Interviewer: The target is a DUF2004 domain-containing protein from Edaphocola.
Target sequence: MKNYTLPYYGTIDFDNMESEYYANMTLSNDQIELELNLLDDTIDLEQLDAIKIFLNNIEHILKKPKFYIEHASADGSDEGVEMYVDHHLQEFNNETLKEILAYSHPDTDLKTALIKALRPVRISIDIEDTEHEPTVVIDYTIDPDKTQYILVCETKLDGSVLSTSMES
Starting binder: STAKMIEKVLEYLELFKSSGDSPEAEVLAERIRRLIRALVRRKVRGEGGSPLEILEILREFLRLLDEDPDKFEEKFRRLFGV

A model of the two together, with the target as the first chain:
């Protein structure tokens, strides 16, 4: 096979492969940067087929990590999520938080509103090698103009969360 | 692979140091930032470390990329054993 076509990225030419591919998508009015990292010289068509399925179903699959973050926030069970929330509740005054949270429902507490405001801004797919499933890295922010910090969520292709961290 | 990511950081860093204030320098800086985030996550989590450790290590690398790329390289090589 000489060429392989992926949603968003277009055609990968196996004779002239790059180590990185870039694209963009829109999800619910959010502009999301897409990245594909080929961290190995070997091509595995089964991995590319799995990535194609992920990309064709990305809107639905992304509900899973968002649900995880919401659940982990509600019960305090994830250290990365708690760091992100605690940082922003402690560092921002109420007027800044109101601007970020866009007029949420009056009954919603600030922690819940902050989590609801998280939106993805970058999604990376990393192909490590032929013996490991590709990893997805999702960068979330509440507002890219008001905070330098992101909540990073690593998942499998099916959306199952592997880890979270707060990064800058 | 991790080895390839390390190699790419060093390659891009060398080019970054020689790029001055060009638009290419910002492209290189962004590539370095994405790679260092992935590398530090892998290393710290592989050693059983916490999200706080990842955050602190990344803050220092990102600061050094802006302020002292030679010091960035020194710390990078020490951390990853190269």
């Amino acid at each position: 096979m000489k060429n392989y076509t992926l949603p968003y990225y277009g055609t990968i030419d196996f004779d002239n492969m790059e180590s990185e591919y870039y694209a963009n998508m829109t999800l619910s009015n959010d502009q999301i940067e897409l990245e594909l990292n080929l961290l190995d010289d070997t091509i595995d068509l089964e991995q590319l087929d799995a990535i194609k399925i992920f990309l064709n179903n990305i809107e639905h699959i992304l509900k899973k990590p968002k649900f995880y973050i919401e659940h982990a926030s509600a019960d305090g069970s994830d250290e990365g999520v708690e760091m992100y929330v605690d940082h922003h509740l402690q560092e921002f005054n109420n007027e800044t938080l109101k601007e970020i949270l866009a007029y949420s429902h009056p009954d919603t507490d600030l922690k819940t509103a902050l989590i609801k405001a998280l939106r993805p801004v970058r999604i990376s797919i990393d192909i490590e090698d032929t013996e490991h499933e590709p990893t997805v890295v999702i960068d979330y922010t509440i507002d890219p103009d008001k905070t330098q910090y992101i909540l990073v969520c690593e998942t499998k292709l099916d959306g199952s969360v592997l880890s979270t961290s707060m990064e800058s | 692979s991790t080895a390839k990511m390390i190699e790419k950081v060093l390659e891009y860093l060398e080019l970054f140091k020689s790029s001055g204030d060009s638009p290419e320098a910002e492209v290189l800086a962004e590539r370095i930032r994405r790679l260092i985030r992935a590398l530090v996550r892998r290393k710290v989590r592989g050693e059983g470390g916490s999200p706080l450790e990842i955050l602190e290590i990344l803050r220092e690398f990102l600061r050094l990329l802006d302020e002292d790329p030679d010091k960035f390289e020194e710390k990078f090589r020490r951390l990853f054993g190269v």
The structures and the changes in binding discussed here all come from a structure prediction model's view of each variant's interface; none of them is measured. The first variant carries L35K, R45K and R59E. What do those positions do beforehand?

Designer: L35 and R45 are on the binder's helix 2, R59 on helix 3. L35 has no lasting contact with the target. R45 rests on the target's S163, and R59 hydrogen-bonds to and lies against its Y149.

Computed binding goes up, so all three mutations join the baseline. K35 now forms salt bridges with the target's E20 and E35 and a hydrogen bond to N37. K45 pairs with E154 and hydrogen-bonds to S163, while E59 keeps a hydrogen bond to Y149. A likely reason is that K35 puts a positive charge among target acids where leucine offered none, though the three changes aren't separated.

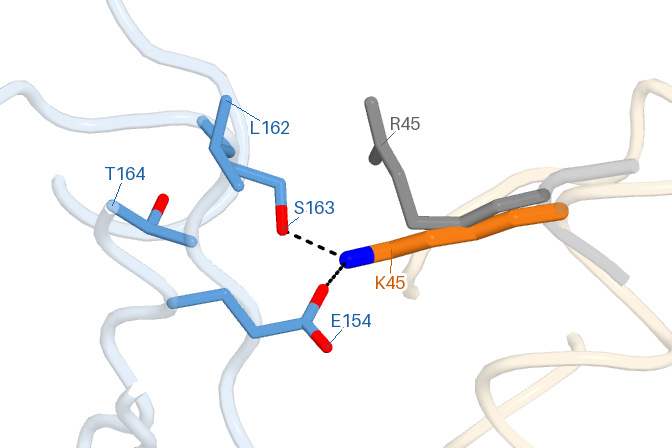
R45K, with the old side chain in gray, the new one in orange and the target's E154, L162, S163 and T164 in blue. The close-ups each come from a single predicted structure, whose polar contacts are dashed; the description keeps to bonds found in a majority of the models.

Interviewer: Next come Y12N, R41K, P51H and I54Y, together. What is at stake?

Designer: On helix 1, Y12 hydrogen-bonds to the target's E20 and lies against it. R41, on helix 2, makes salt bridges with E154 and E167. On helix 3, P51 sits against E79 and M83, and I54 against E167.

This variant falls a long way in computed binding, and the baseline stands. The model no longer places the binder with any confidence, so there are no new contacts to interpret. One plausible factor is Y12N, which swaps a large aromatic ring for a small polar group. R41K keeps its positive charge, so charge loss can't be the explanation there.

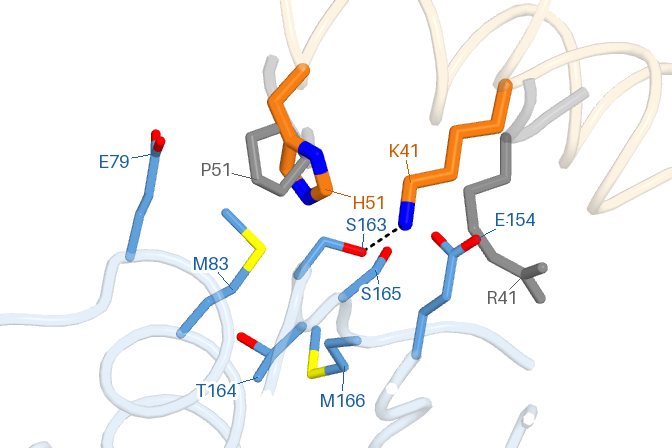
R41K and P51H, near the target's E79, M83, E154, S163, T164, S165 and M166.

Interviewer: The next variant has S1W, K4H, K8Q and S50A. What do the old residues touch?

Designer: S1, in the loop at the start of the binder, shares a backbone-backbone hydrogen bond with the target's L39. K4, on helix 1, lies on L39 and forms a salt bridge with D41. K8, one turn along, only grazes S19 and E20, and S50, in the loop before helix 3, has a light touch on E79.

Computed binding goes down, and the baseline doesn't change. W1 moves onto E128, and Q8 gains hydrogen bonds to S19 and E20. H4, however, keeps only faint contact with S19 and L38, and the unchanged K35 loses several of its contacts. The loss of K4's charge pairing with D41 probably hurts, since histidine is mostly uncharged at neutral pH.

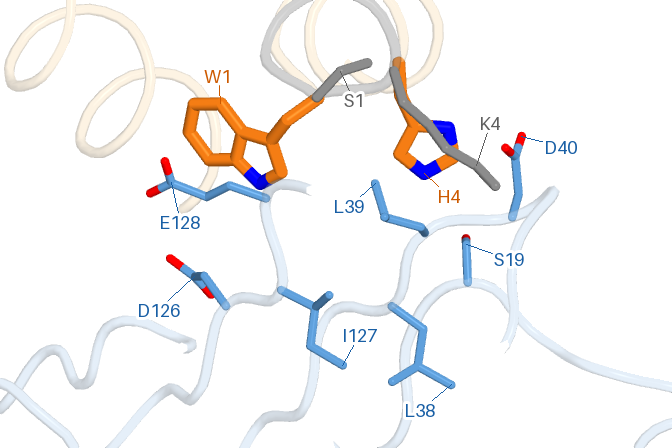
K4H and S1W, with the target's S19, L38, L39, D40, D126, I127 and E128.

Interviewer: Now a single mutation, P51L. What is the proline doing?

Designer: It sits near the start of helix 3, against the target's E79 and M83.

With leucine there, computed binding goes up, and P51L enters the baseline. L51 keeps both neighbours and adds S165. The longer, flexible greasy side chain probably covers more of this patch, especially beside M83. Because nothing else changes, the gain belongs to this mutation.

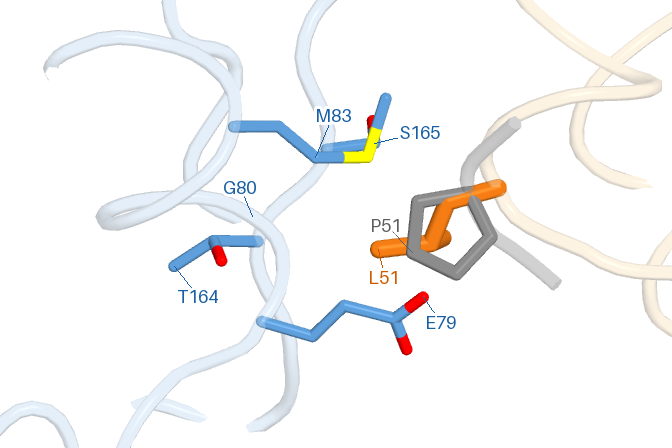
P51L, beside the target's E79, G80, M83, T164 and S165.

Interviewer: What about K4L, R42Y, L52I and L55M?

Designer: K4 still pairs with the target's D41 and rests on L39. R42, on helix 2, makes salt bridges with D126 and E128. On helix 3, L52 has slight contact with M83, while L55 lies against Y149, M166 and E167.

The drop in computed binding is large, so the baseline is kept. Yet L4 settles against S19, L38, L39 and D40, Y42 reaches L39 and D126, and I52 sits on M83. Only M55 clearly loses its grip. The likely cost is the removal of two positive charges that face target acids, but the contacts alone don't account for so large a fall.

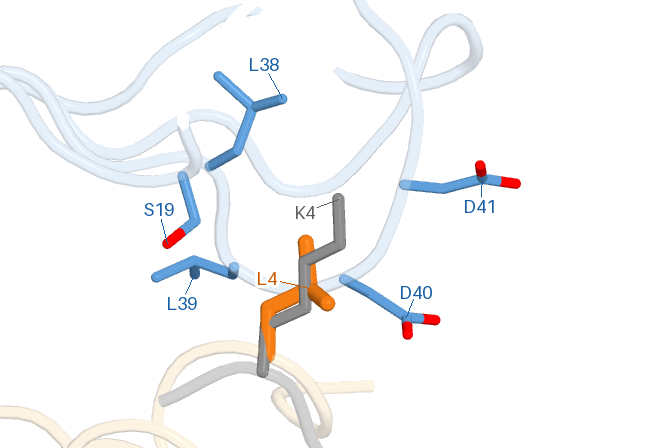
K4L, with the target's S19, L38, L39, D40 and D41.

Interviewer: Then K8D, R41Y and E59F.

Designer: In the baseline, K8 lies against the target's E20, R41 pairs with E154 and E167, and E59 hydrogen-bonds to Y149 and rests on it.

Computed binding goes down sharply, and none of the three is carried forward. The binder again has no trustworthy placement. K8D probably contributes, because it points a negative charge towards E20, which is also negative. The shares of R41Y and E59F can't be told apart.

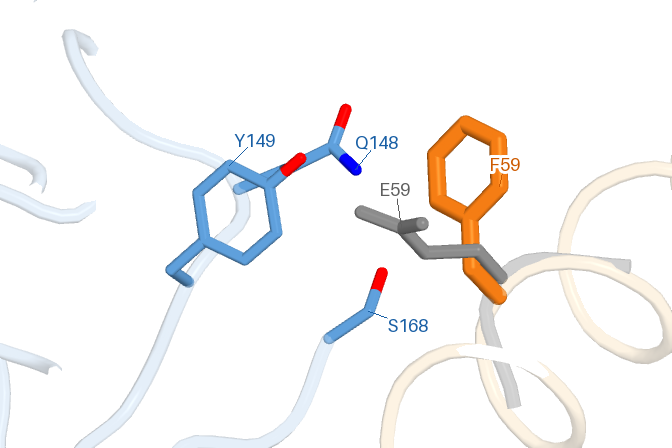
E59F laid onto the earlier design's pose, near the target's Q148, Y149 and S168.

Interviewer: The next set is T2L, K8R, L52V and L62N. Where do these start from?

Designer: T2, at the start of helix 1, has no lasting contact. K8 rests on the target's E20, L52 grazes M83, and L62, late in helix 3, lies on S168.

Computed binding rises, and all four mutations become part of the baseline. R8 forms a salt bridge with E20 and a hydrogen bond to S19. V52 now sits firmly on M83, and N62 hydrogen-bonds to both the side chain and the backbone of S168. L2 still touches nothing lasting. Polar N62 probably suits a serine better than leucine does, but no single change can claim the gain.

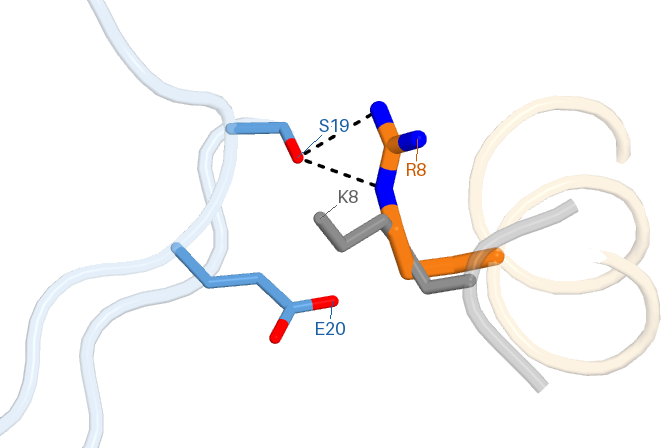
K8R, with the target's S19 and E20.

Interviewer: And R31Y, R34Y and V52A?

Designer: R31 and R34 are on helix 2. R31 lies on the target's Y22; R34 makes salt bridges with E33 and E35 and also rests on R122, despite their like charges. V52 sits on M83.

Computed binding drops steeply, leaving the baseline as it was. Y31 takes up a hydrogen bond with E20, but Y12 loses its own contacts there. Y34 keeps only R122, and A52 has little hold on M83. The lost charge pairing at R34 is a reasonable suspect, as tyrosine can't replace it opposite two acids.

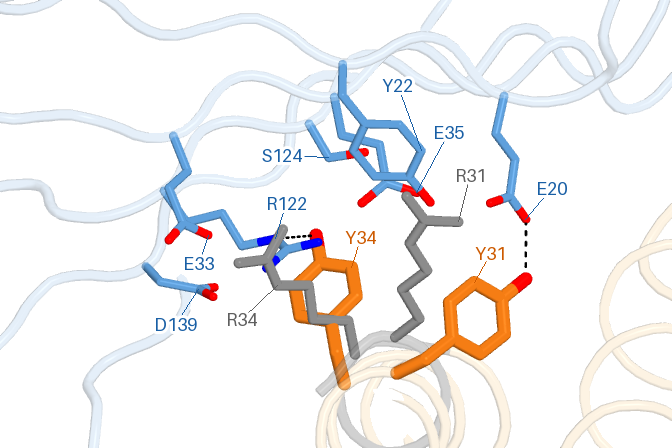
R34Y and R31Y, among the target's E20, Y22, E33, E35, R122, S124 and D139.

Interviewer: Now R8K, K35L and K45R. Two of those return to the starting residue, don't they?

Designer: All three positions do: K8, L35 and R45 are the original residues. In the baseline, R8 holds the target's S19 and E20, K35 engages E20, E35 and N37, and K45 hydrogen-bonds to S163.

Computed binding goes down, and the baseline remains. K8 makes the same contacts as R8. R45 even adds a salt bridge with E154 and a hydrogen bond to the backbone of T164. L35, though, touches nothing lasting, so the lost lysine charge beside E20 and E35 is the likeliest cause.

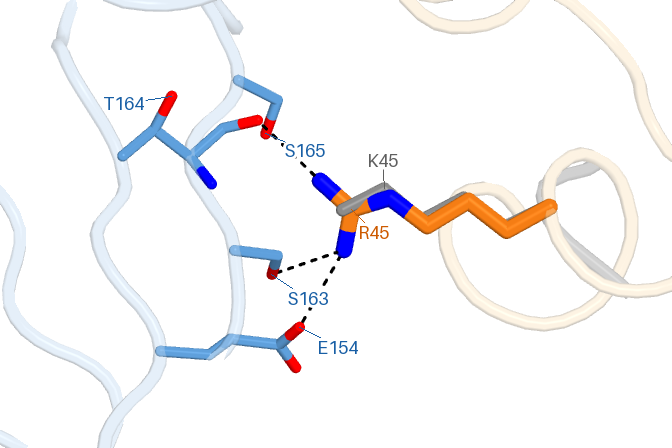
K45R, near the target's E154, S163, T164 and S165.

Interviewer: What happens with S1G, L51N and L58Q?

Designer: S1 brushes the target's L39 and E128, L51 rests on E79, M83 and S165, and L58, on helix 3, lies against E167.

Computed binding hardly moves, and the baseline is retained. G1 makes backbone hydrogen bonds with L39 and E128. N51 keeps only S165, while Q58 hydrogen-bonds to E167 and to the backbone of S168. Perhaps the new polar contacts offset what the shorter, polar N51 gives up at M83.

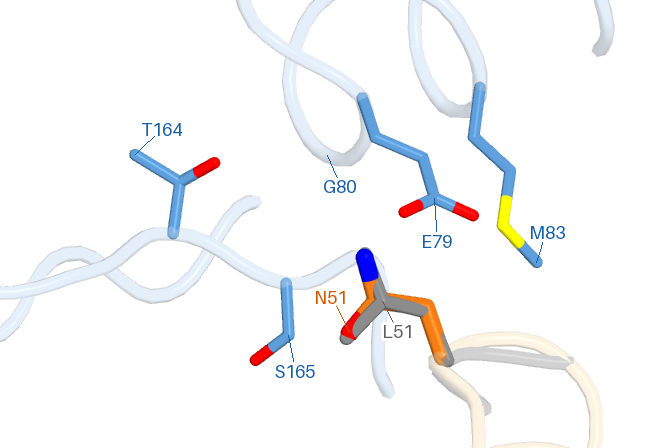
L51N, with the target's E79, G80, M83, T164 and S165.

Interviewer: Next, M5P, R8K and L79Y.

Designer: M5, on helix 1, rests on the target's L39. R8 again holds S19 and E20, and L79, on helix 4, has no lasting contact.

Computed binding stays about level, so the baseline isn't replaced. P5 still lies on L39, Y79 remains out of contact, and K8 is reduced to a light touch on S19 and E20. Lysine's retained positive charge may explain why this exchange is tolerated.

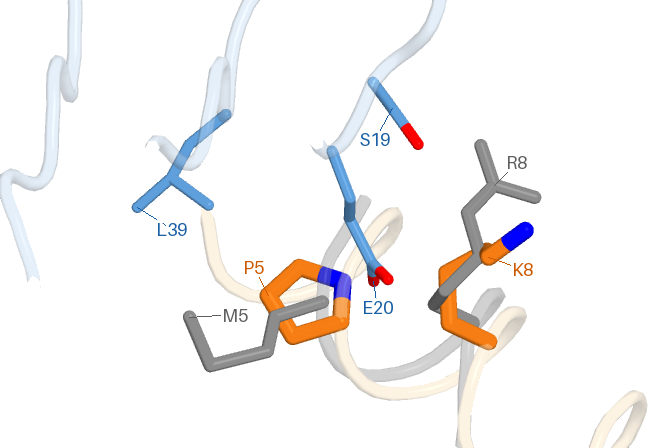
R8K and M5P, beside the target's S19, E20 and L39.

Interviewer: And K4D, R8E and R41Q?

Designer: Each old residue pairs with target acids: K4 with D41, R8 with E20, and R41 with E154 and E167.

The variant loses heavily in computed binding, and the baseline holds. No reliable pose emerges. Two of the mutations place acids opposite acids and the third removes a charge, so repulsion and lost pairing are the probable causes.

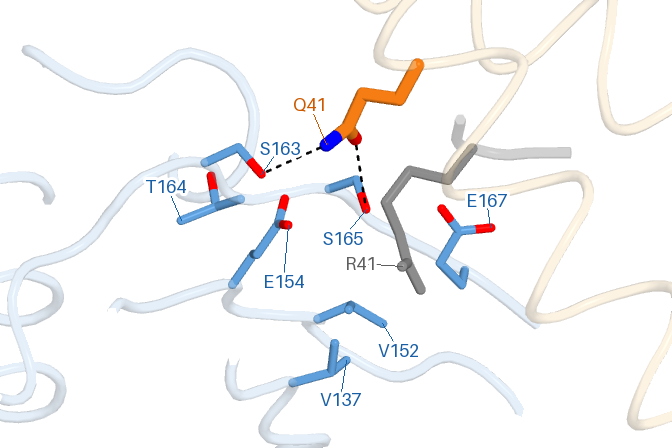
R41Q, with the target's V137, V152, E154, S163, T164, S165 and E167.

Interviewer: How about K4E, R37K, R41Q and L51I?

Designer: K4 and R41 have the roles just described. R37, on helix 2, pairs with the target's D139 and lies on I150 and E167, though it's also near the positive R122. L51 covers E79, M83 and S165.

Computed binding goes far down, with no dependable placement, and the baseline is unchanged. K4E probably sets a negative charge against D41. R37K and L51I are milder swaps, but their effects can't be isolated here.

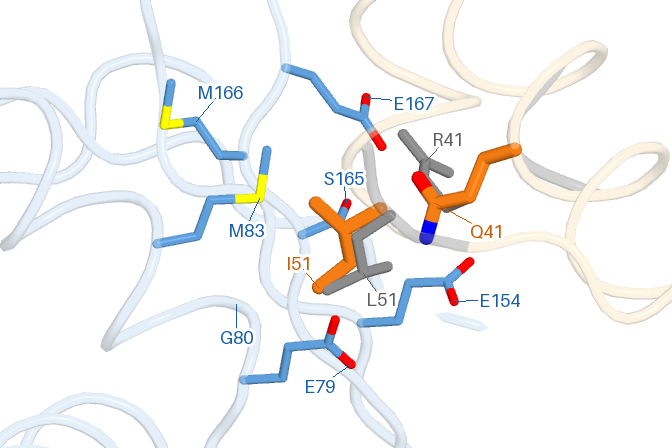
L51I and R41Q laid onto the earlier design's pose, near the target's E79, G80, M83, E154, S165, M166 and E167.

Interviewer: Then R8I, K35R, R41N and R42N.

Designer: R8 and K35 both pair with the target's E20, and K35 also with E35. R41 pairs with E154 and E167, and R42 with E128.

It's another large fall in computed binding, again without a confident pose, and the baseline stays. Three of the four mutations remove positive charges facing acids, which is the likely problem. K35R keeps its charge, so its effect remains unclear.

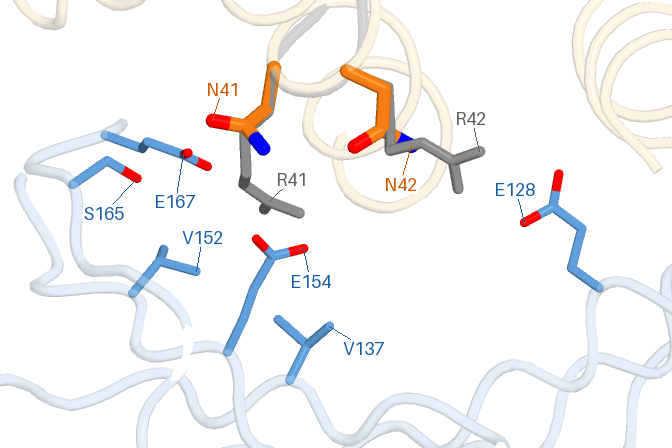
R41N and R42N laid onto the earlier design's pose, with the target's E128, V137, V152, E154, S165 and E167.

Interviewer: And R37Y, by itself?

Designer: R37 is the arginine that pairs with the target's D139 and rests on I150 and E167.

This one mutation sends computed binding far down, and the baseline survives. Y37 still hydrogen-bonds to D139 and lies on E167, but the salt bridge is gone, and so are contacts from the unchanged R42, V52 and I54. Losing the positive charge is the likely cause.

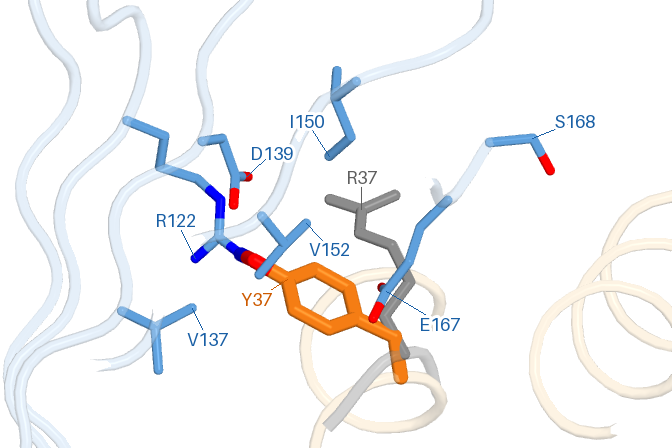
R37Y, among the target's R122, V137, D139, I150, V152, E167 and S168.

Interviewer: So which design ends up on top?

Designer: The baseline that includes T2L, K8R, L35K, R45K, P51L, L52V, R59E and L62N. Its computed binding is far above the starting design's, and its predicted interface is confident.
Final design: SLAKMIERVLEYLELFKSSGDSPEAEVLAERIRRKIRALVRRKVKGEGGSLVEILEILEEFNRLLDEDPDKFEEKFRRLFGV

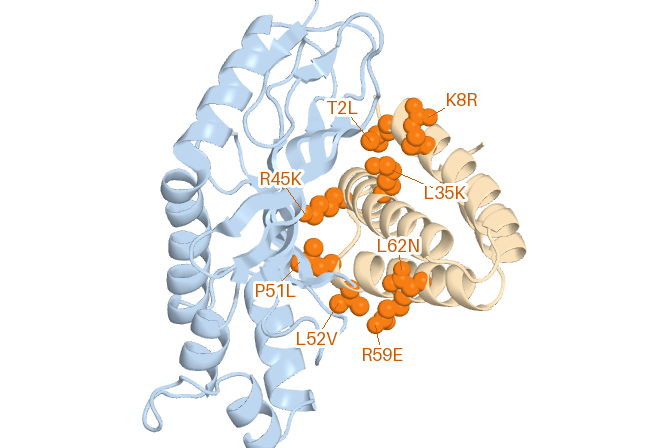
The whole final complex, with the target in pale blue, the binder in pale orange and the side chains that differ from the start as orange spheres.

Interviewer: What does this target want from a binder?

Designer: Mostly positive charge, because its surface here is rich in acids. The predictions favor lysine at 4 facing D41, lysine or arginine at 8 and lysine at 35 near E20, and arginines at 34, 37, 41 and 42 facing their acidic partners. The evidence is firmest at 37, where tyrosine fails alone. At the others, replacements were tested only in company. Acids at 4 and 8 appear only in variants that fall badly, so they're best avoided. Charge may not be enough at 41, where even lysine is part of a failing group.

Helix 3 needs greasy side chains around M83: leucine at 51, which beats proline in a direct comparison, and valine at 52. Asparagine at 51 is tolerated in one combination. Keeping I54 and L55 is the cautious choice, as is keeping Y12 against E20.

At the edges, the predictions favor polar partners: K45 by S163, E59 by Y149 and N62 by S168. Each arrived in a group, so its own contribution remains uncertain.